Engineer: The target is a bacterial Cu-Zn superoxide dismutase, with this sequence: MRDITPATNFIHTLMQSPPDASAWIAGGNNFPSISGLARFYATEYEGTLVEVEVFGLPNVAAPGSSNFYGMHIHENGVCVSPFTSAGAHYSRTPAKHPNHSGDMPPLLGNQGYAWMAFYDKRFTIPEIIGKSLIIHRMPDNFTTQPAGDSGERIACGVIK

The starting design is a 64-residue minibinder: MKLIDLEHIEEGKFAAAFLEDDDGNLIPEAFYAYDDEGEFDEDVLIFYKVKGVIYALKLKEFLK

Predicted complex (target, then binder):
């Protein structure tokens, strides 16, 4: 299979297949209302389908602007607020932000709710088992080291 | 379904697509295109969810 993804197969996977890994997402001490679920699906191609659904996100944008929240896989599966023990962004090989294996598209929230799915070739499911998924309070600017100035780690889930 | 905006978050990697249904309502879920080669691939898929049903669109169907 090539880099081209067959839309029908991916929709079927997201709608009907059990995930191959998941992370229950919970808010930190300052954001106890955040909850969610990340699901990871192996594909017949070289990449992974990722689906994330989150509730209770804080509104951070000015009026008329979109609420984006940085999201990354971190190297340690330790979700103890304020999540510093989760470590740095996971990367298979040494890299700088935004090119870590664990650097992800940001969440887009609407009234505290976010849902997204994407196809990602930068990691495999076995390599991320036992790591953490972290949501940040602020948008990722995709240039500043080490985390794109995405700010406070507000939610975390261990990938199992 | 109508694309009303495409916000490039990281040139060559991510864009958020903002969609409007046939009744003029914004779709509330975020949509992303991803290109792991560092170049934005027009064949990448944008996923969106409406009333519990997941759909996919090719990004190139919206570009000129």
């Amino acid at each position: 299979m090539r880099d081209i993804t067959p839309a029908t197969n991916f929709i079927h996977t997201l709608m009907q297949s059990p995930p191959d890994a998941s992370a229950w997402i919970a808010g930190g001490n300052n954001f106890p209302s955040i909850s969610g679920l990340a699901r990871f699906y192996a594909t017949e191609y070289e990449g992974t389908l990722v689906e994330v659904e989150v509730f209770g996100l804080p509104n951070v944008a000015a009026p008329g602007s979109s609420n984006f929240y940085g999201m990354h896989i971190h190297e340690n599966g330790v979700c103890v607020s304020p999540f510093t023990s989760a470590g740095a962004h996971y990367s298979r090989t040494p890299a700088k932000h935004p090119n870590h294996s664990g650097d992800m598209p940001p969440l887009l929230g609407n009234q505290g709710y976010a849902w997204m799915a994407f196809y990602d070739k930068r990691f495999t499911i076995p390599e991320i088992i036992g790591k953490s998924l972290i949501i940040h309070r602020m948008p990722d600017n995709f240039t500043t080291q080490p985390a794109g100035d995405s700010g406070e780690r507000i939610a975390c889930g261990v990938i199992k | 379904m109508k694309l009303i905006d495409l916000e490039h978050i990281e040139e060559g990697k991510f864009a958020a697509a903002f969609l409007e249904d046939d009744d003029g309502n914004l779709i509330p879920e975020a949509f992303y295109a991803y290109d792991d080669e560092g170049e934005f691939d027009e064949d990448v898929l944008i996923f969106y969810k409406v009333k519990g049903v997941i759909y996919a669109l090719k990004l190139k169907e919206f570009l000129k």

Where do they meet?

Analyst: The binder's strands cover a largely hydrophobic site. Binder Leu45, Phe47, Ile54 and Ala56 meet a helical stretch of the target that includes Phe10, Ile11 and Leu14. Other binder strands reach target Phe68, Met104, Pro105, Leu108 and Phe142, near a charged patch of Asp120, Lys121 and Arg122. All structures and binding outcomes here are computed predictions, with no assay behind them.

Engineer: With the starting design as the reference, what does the binder mutation E10N do?

Analyst: Predicted binding is essentially unchanged, so the reference stays. This loop position still touches target Phe142, and asparagine adds a contact with target Pro98, to no evident benefit.

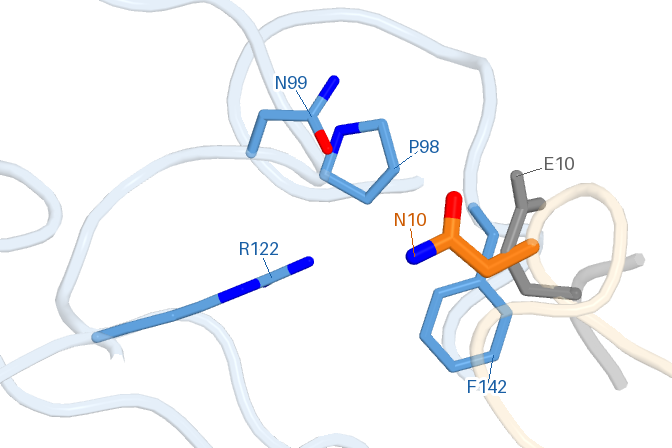
E10N, with the old side chain gray, the new one orange, and target Pro98, Asn99, Arg122 and Phe142 blue. These views use one predicted model apiece and draw its polar contacts as dashes; some don't hold up in repeat predictions, and the text doesn't count them.

Engineer: What about K13H, in the second strand?

Analyst: It performs about the same in silico and is not kept. Binder Lys13 hydrogen-bonds to target Asn99 but lies near the like charge of target Arg122. The histidine variant has no reliable pose, so its contacts cannot be compared.

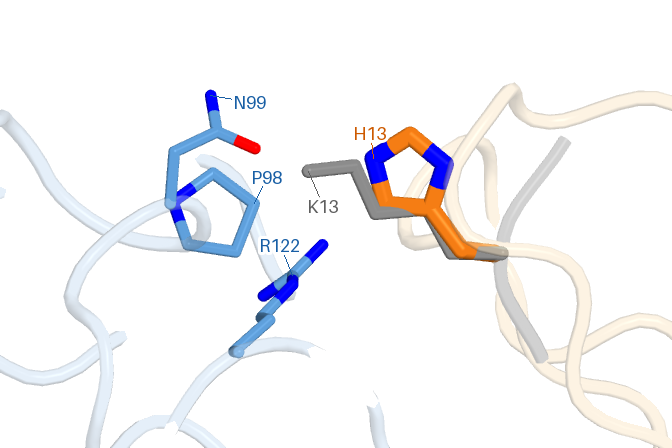
K13H beside target Pro98, Asn99 and Arg122.

Engineer: And F14W, next door?

Analyst: The mutation is computed to be neutral, and the reference stands. Tryptophan covers target Met104, Pro105 and Phe142 just as phenylalanine does, so the larger ring finds no new partner.

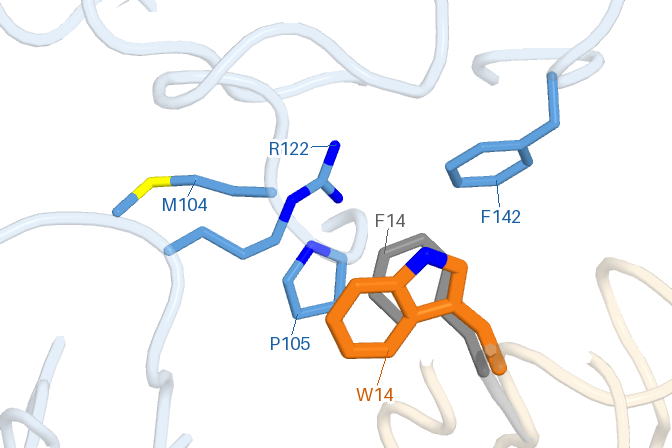
F14W with target Met104, Pro105, Arg122 and Phe142.

Engineer: How does E29Q fare, in the third strand?

Analyst: This variant is predicted to bind far more tightly and becomes the reference. Binder Glu29 rests against target Tyr113, whereas Gln29 hydrogen-bonds to the backbone of target Trp115. An amide can donate a hydrogen bond where a carboxylate cannot, which may explain the gain. The pose also shifts, bringing binder Phe18 onto target Phe68 and costing binder Tyr32 two hydrogen bonds to the target backbone, so the new bond may not be the whole story.

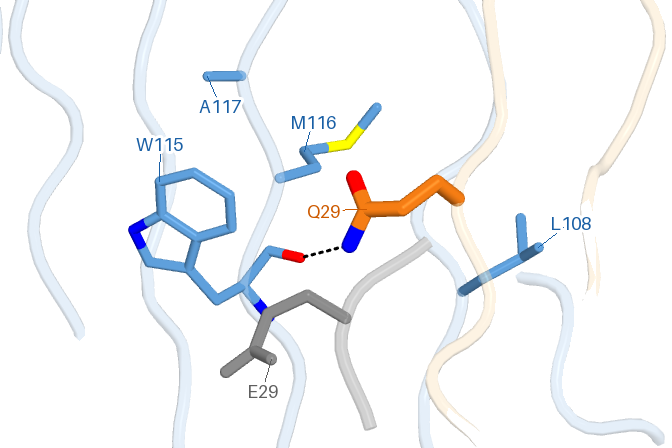
E29Q, with the old binder overlaid on the new pose, near target Leu108, Trp115, Met116 and Ala117.

Engineer: What happens with Y48L, in the fourth strand?

Analyst: Predicted binding is reduced. Both side chains only graze target Trp115, so local contacts do not explain it. Elsewhere, binder Ile9 loses target Pro106, and binder Ala30 loses target Leu108.

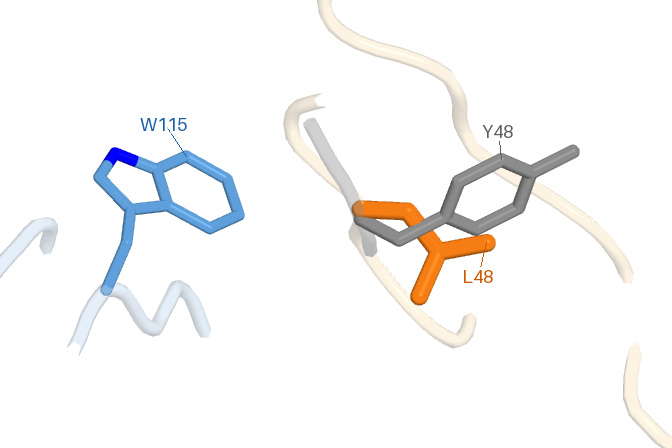
Y48L next to target Trp115.

Engineer: What does F14E do?

Analyst: It underperforms the reference by a wide margin in silico. No dependable pose emerges, but a charged carboxylate is probably a poor substitute for a ring lying against nonpolar target Met104, Pro105 and Phe142.

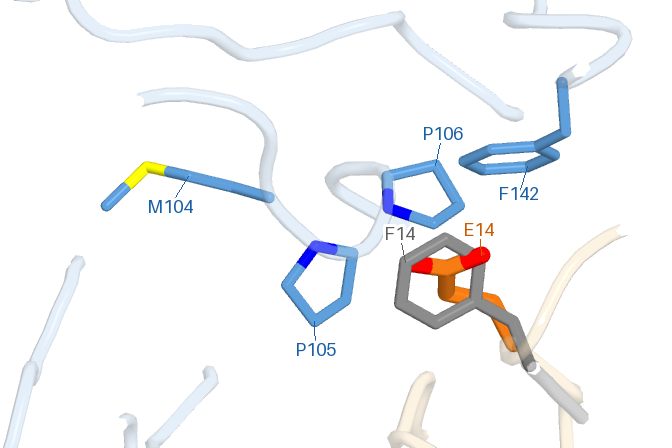
F14E with target Met104, Pro105, Pro106 and Phe142.

Engineer: And D35A, in a loop?

Analyst: That is computed to be unfavorable. Neither residue makes a lasting contact with the target, yet binder Lys13 loses its hydrogen bond to target Asn99, and binder Phe18 leaves target Phe68. The effect may be indirect, through the loop's shape.

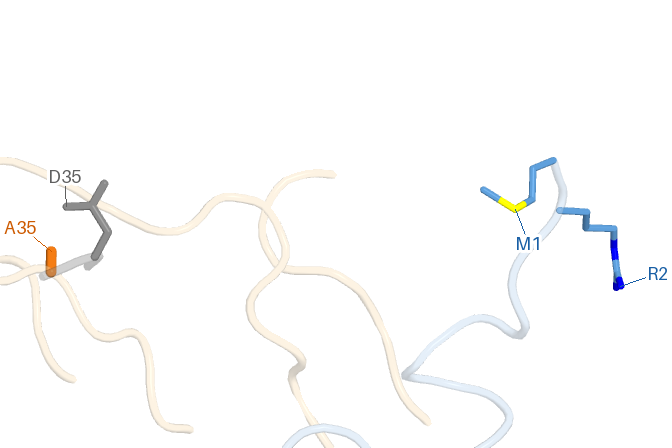
D35A with target Met1 and Arg2.

Engineer: How about F31M, in the third strand?

Analyst: Predicted binding is sharply reduced. Binder Phe31 only brushes target Pro105, and the methionine variant cannot be placed with confidence. The ring may support the binder's own fold, though the contacts cannot establish that.

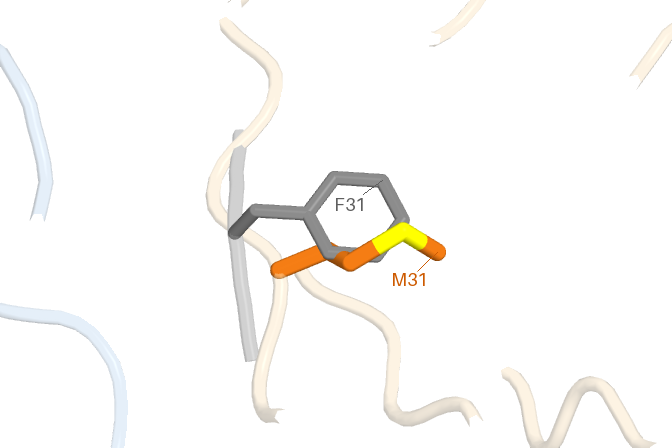
F31M, with no target residue near enough to draw.

Engineer: What comes of P28V, in the same strand?

Analyst: The variant is predicted to bind more weakly. Valine keeps proline's contact with target Leu108, but binder Ile9 comes away from target Phe68 and Pro106. Proline's constrained backbone may help position the surrounding strands.

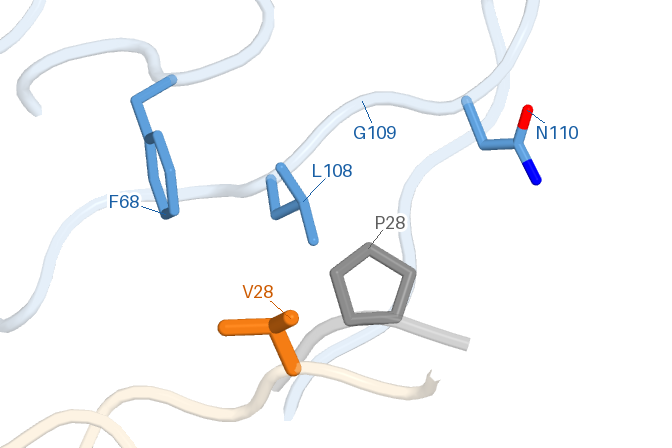
P28V near target Phe68, Leu108, Gly109 and Asn110.

Engineer: And D35M?

Analyst: It underperforms in silico. Like aspartate, methionine has no stable partner on the target, and binder Gln29 loses its bond to the backbone of target Trp115. With both small and large nonpolar replacements unfavorable, binder Asp35 plausibly has a structural role.

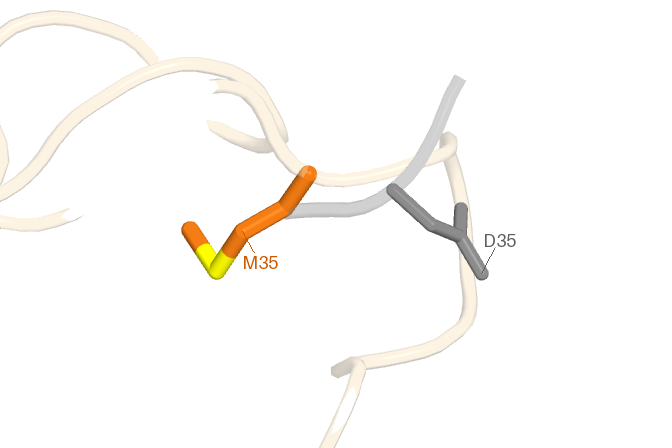
D35M, with the old binder overlaid on the new pose and no target residue within drawing range.

Engineer: What does F14M give?

Analyst: Predicted binding is improved, and this variant, carrying E29Q+F14M, becomes the reference. Methionine touches the same target residues, Met104, Pro105 and Phe142, and its flexible, nonpolar chain may fit them better than a rigid ring. The adjacent loop also trades contacts: binder Glu10 leaves target Phe142, binder Glu11 meets target Phe142 and Thr143, and the backbone of binder Gly12 hydrogen-bonds to target Arg122.

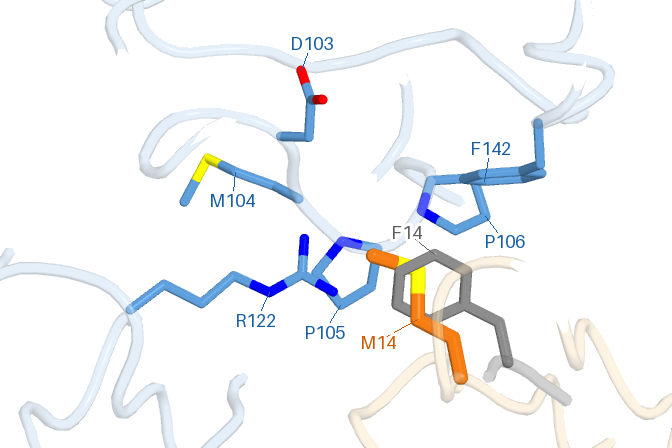
F14M among target Asp103, Met104, Pro105, Pro106, Arg122 and Phe142.

Engineer: How does L45D compare, in the fourth strand?

Analyst: It is computed to be strongly unfavorable. Binder Leu45 sits against Pro6, Ala7 and Phe10 in the target's helical stretch, while aspartate only skims target Thr5 and Ala7. A short, charged side chain likely forfeits that hydrophobic packing.

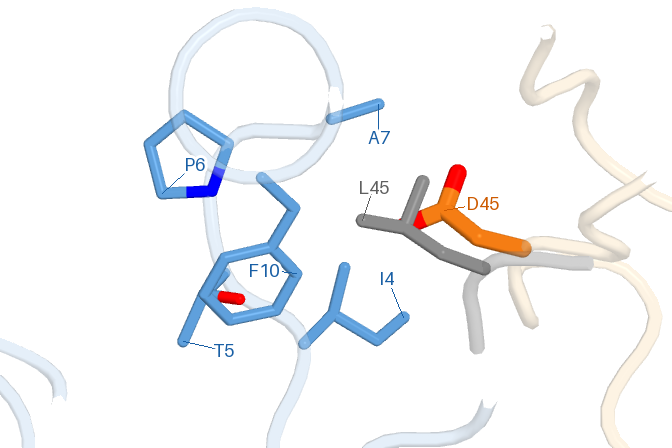
L45D beside target Ile4, Thr5, Pro6, Ala7 and Phe10.

Engineer: And Y48Q?

Analyst: Predicted binding is about level with the reference, which stays. Glutamine, like tyrosine, hardly reaches target Trp115, and an added hydrogen bond from binder Gln29 to the backbone of target Ala117 brings no clear gain. Given the leucine result, this position may prefer some polarity without needing a ring.

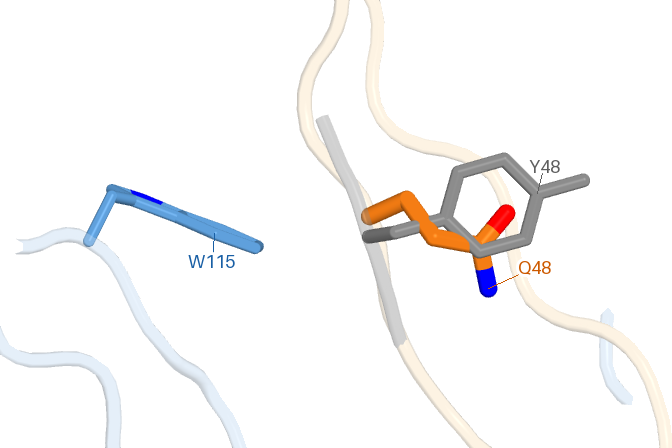
Y48Q next to target Trp115.

Engineer: What about A56M, in the fifth strand?

Analyst: This variant is predicted to bind much more weakly. Alanine touches target Ile11, and methionine reaches target Ala7 as well, but binder Glu11 and Gly12 lose their contacts. The extra bulk may push the binder out of position.

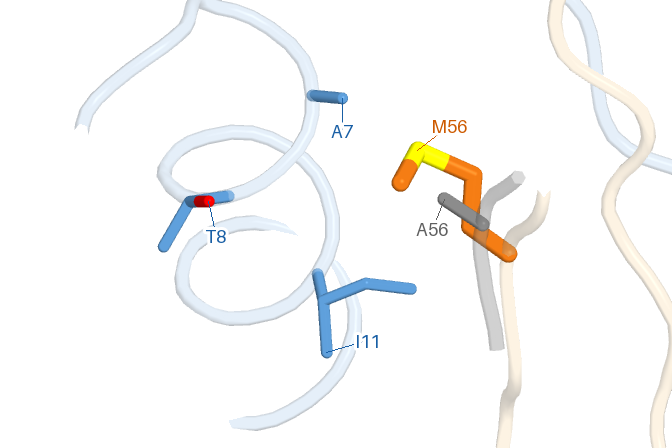
A56M against target Ala7, Thr8 and Ile11.

Engineer: What is the effect of P28R?

Analyst: It underperforms heavily in silico. Arginine still touches target Leu108, while binder Glu11 and Gly12 again lose their partners. As with valine, keeping the local contact is not enough, which suggests proline's shape matters.

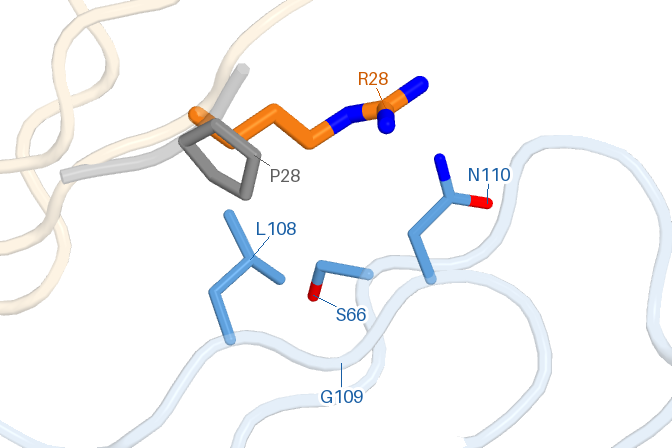
P28R near target Ser66, Leu108, Gly109 and Asn110.

Engineer: And A30L, along that strand?

Analyst: Predicted binding is greatly reduced. Alanine fits against target Pro106 and Leu108. Leucine meets target Pro106 and Phe68, while binder Ala16 and Phe18 lose their hold on that ring. The larger side chain seems to crowd out its neighbors.

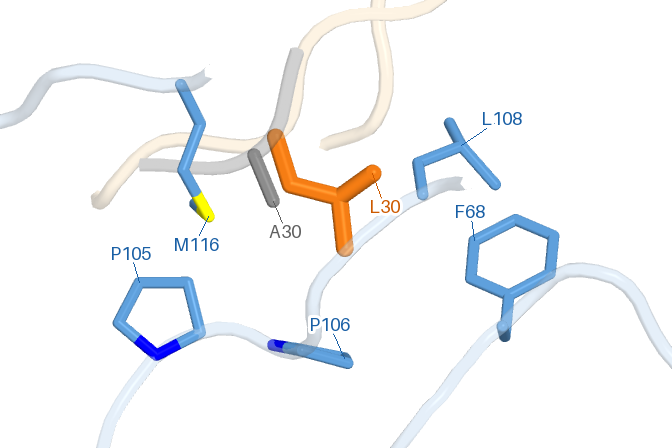
A30L among target Phe68, Pro105, Pro106, Leu108 and Met116.

Engineer: How does the loop mutation G12W do?

Analyst: It is computed to be highly unfavorable. Tryptophan reaches target Pro98, Asp103, Met104 and Phe142, but glycine's backbone bond to target Arg122 disappears, along with the packing of binder Glu11. The loop probably depends on glycine's small size or backbone freedom.

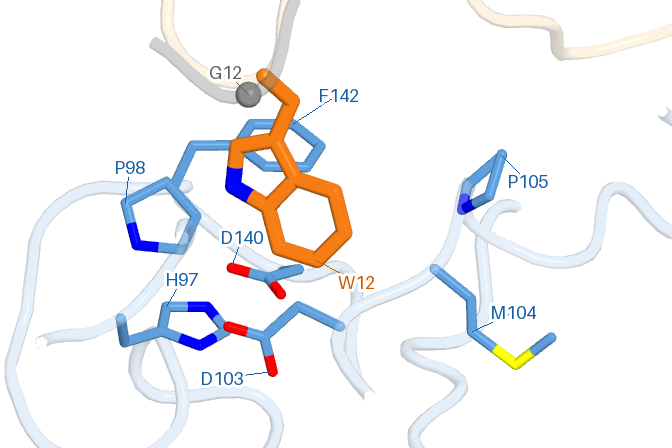
G12W with target residues including Pro98, Asp103, Met104 and Phe142.

Engineer: What about M14Y?

Analyst: The variant is predicted to bind more weakly. Tyrosine retains target Met104, Pro105 and Phe142 and even hydrogen-bonds to target Arg122, but binder Gln29 loses target Met116 and binder Ala30 loses target Leu108. This fits the idea that the patch suits a flexible chain better than a ring.

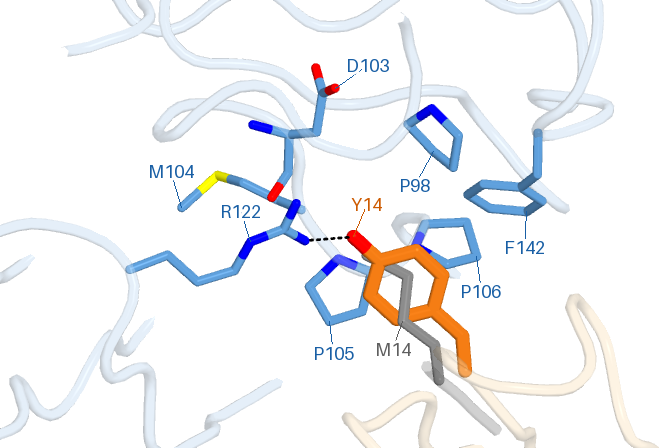
M14Y with target residues including Met104, Pro105, Arg122 and Phe142.

Engineer: And Y32H, in the third strand?

Analyst: It outperforms the reference in silico and replaces it. Histidine keeps tyrosine's contacts with target Pro105, Asp120 and Arg122, including the hydrogen bond to Asp120, while giving up target Phe118 and a bond to the backbone of target Asp103. Binder Pro28 gains target Ser66, and binder Ala30 gains target Met116, so the smaller polar ring may let the strand settle better.

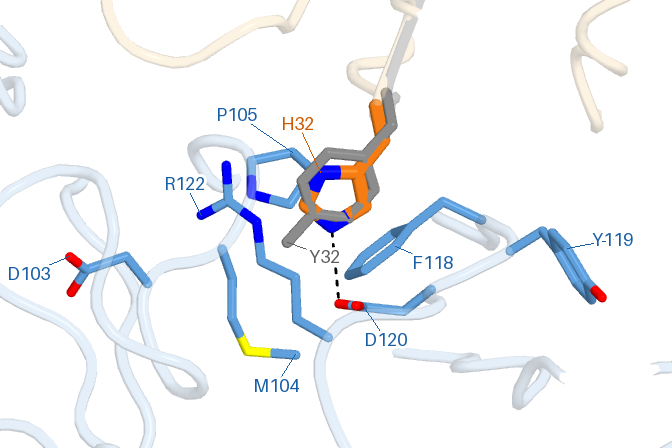
Y32H with target residues including Asp103, Pro105, Phe118, Asp120 and Arg122.

Engineer: Which design comes out best overall?

Analyst: The one carrying F14M+E29Q+Y32H, which is predicted to bind far more tightly than the start, with a confidently modelled interface. Its sequence is: MKLIDLEHIEEGKMAAAFLEDDDGNLIPQAFHAYDDEGEFDEDVLIFYKVKGVIYALKLKEFLK

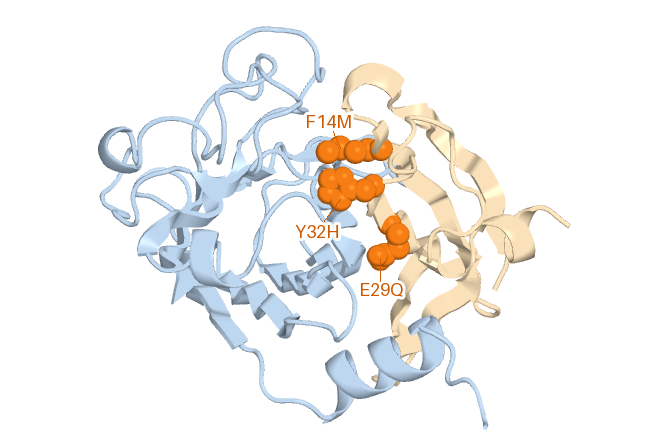
The whole final complex, with the target pale blue, the binder pale orange and the side chains of F14M+E29Q+Y32H as orange spheres.

Engineer: So what does this target want from a binder?

Analyst: The predictions favor broad hydrophobic coverage. Binder Leu45, Phe47 and Ile54 cover the target's helical stretch and nearby strands, though of these only Leu45 is varied. At binder position 14, flexible methionine is preferred against target Met104, Pro105 and Phe142.

They also favor a few well-placed polar groups. A neutral amide at binder position 29, facing the backbone of target Trp115, gives the largest predicted gain. Binder His32 pairs with target Asp120, and the backbone of binder Gly12 with target Arg122.

On the binder, the predictions argue against negative charge at positions 14 and 45, and against bulk at Gly12, Ala30 and Ala56, even where it reaches new target residues. They favor keeping Pro28, and also Phe31 and Asp35, which seem to matter despite having little or no contact with the target.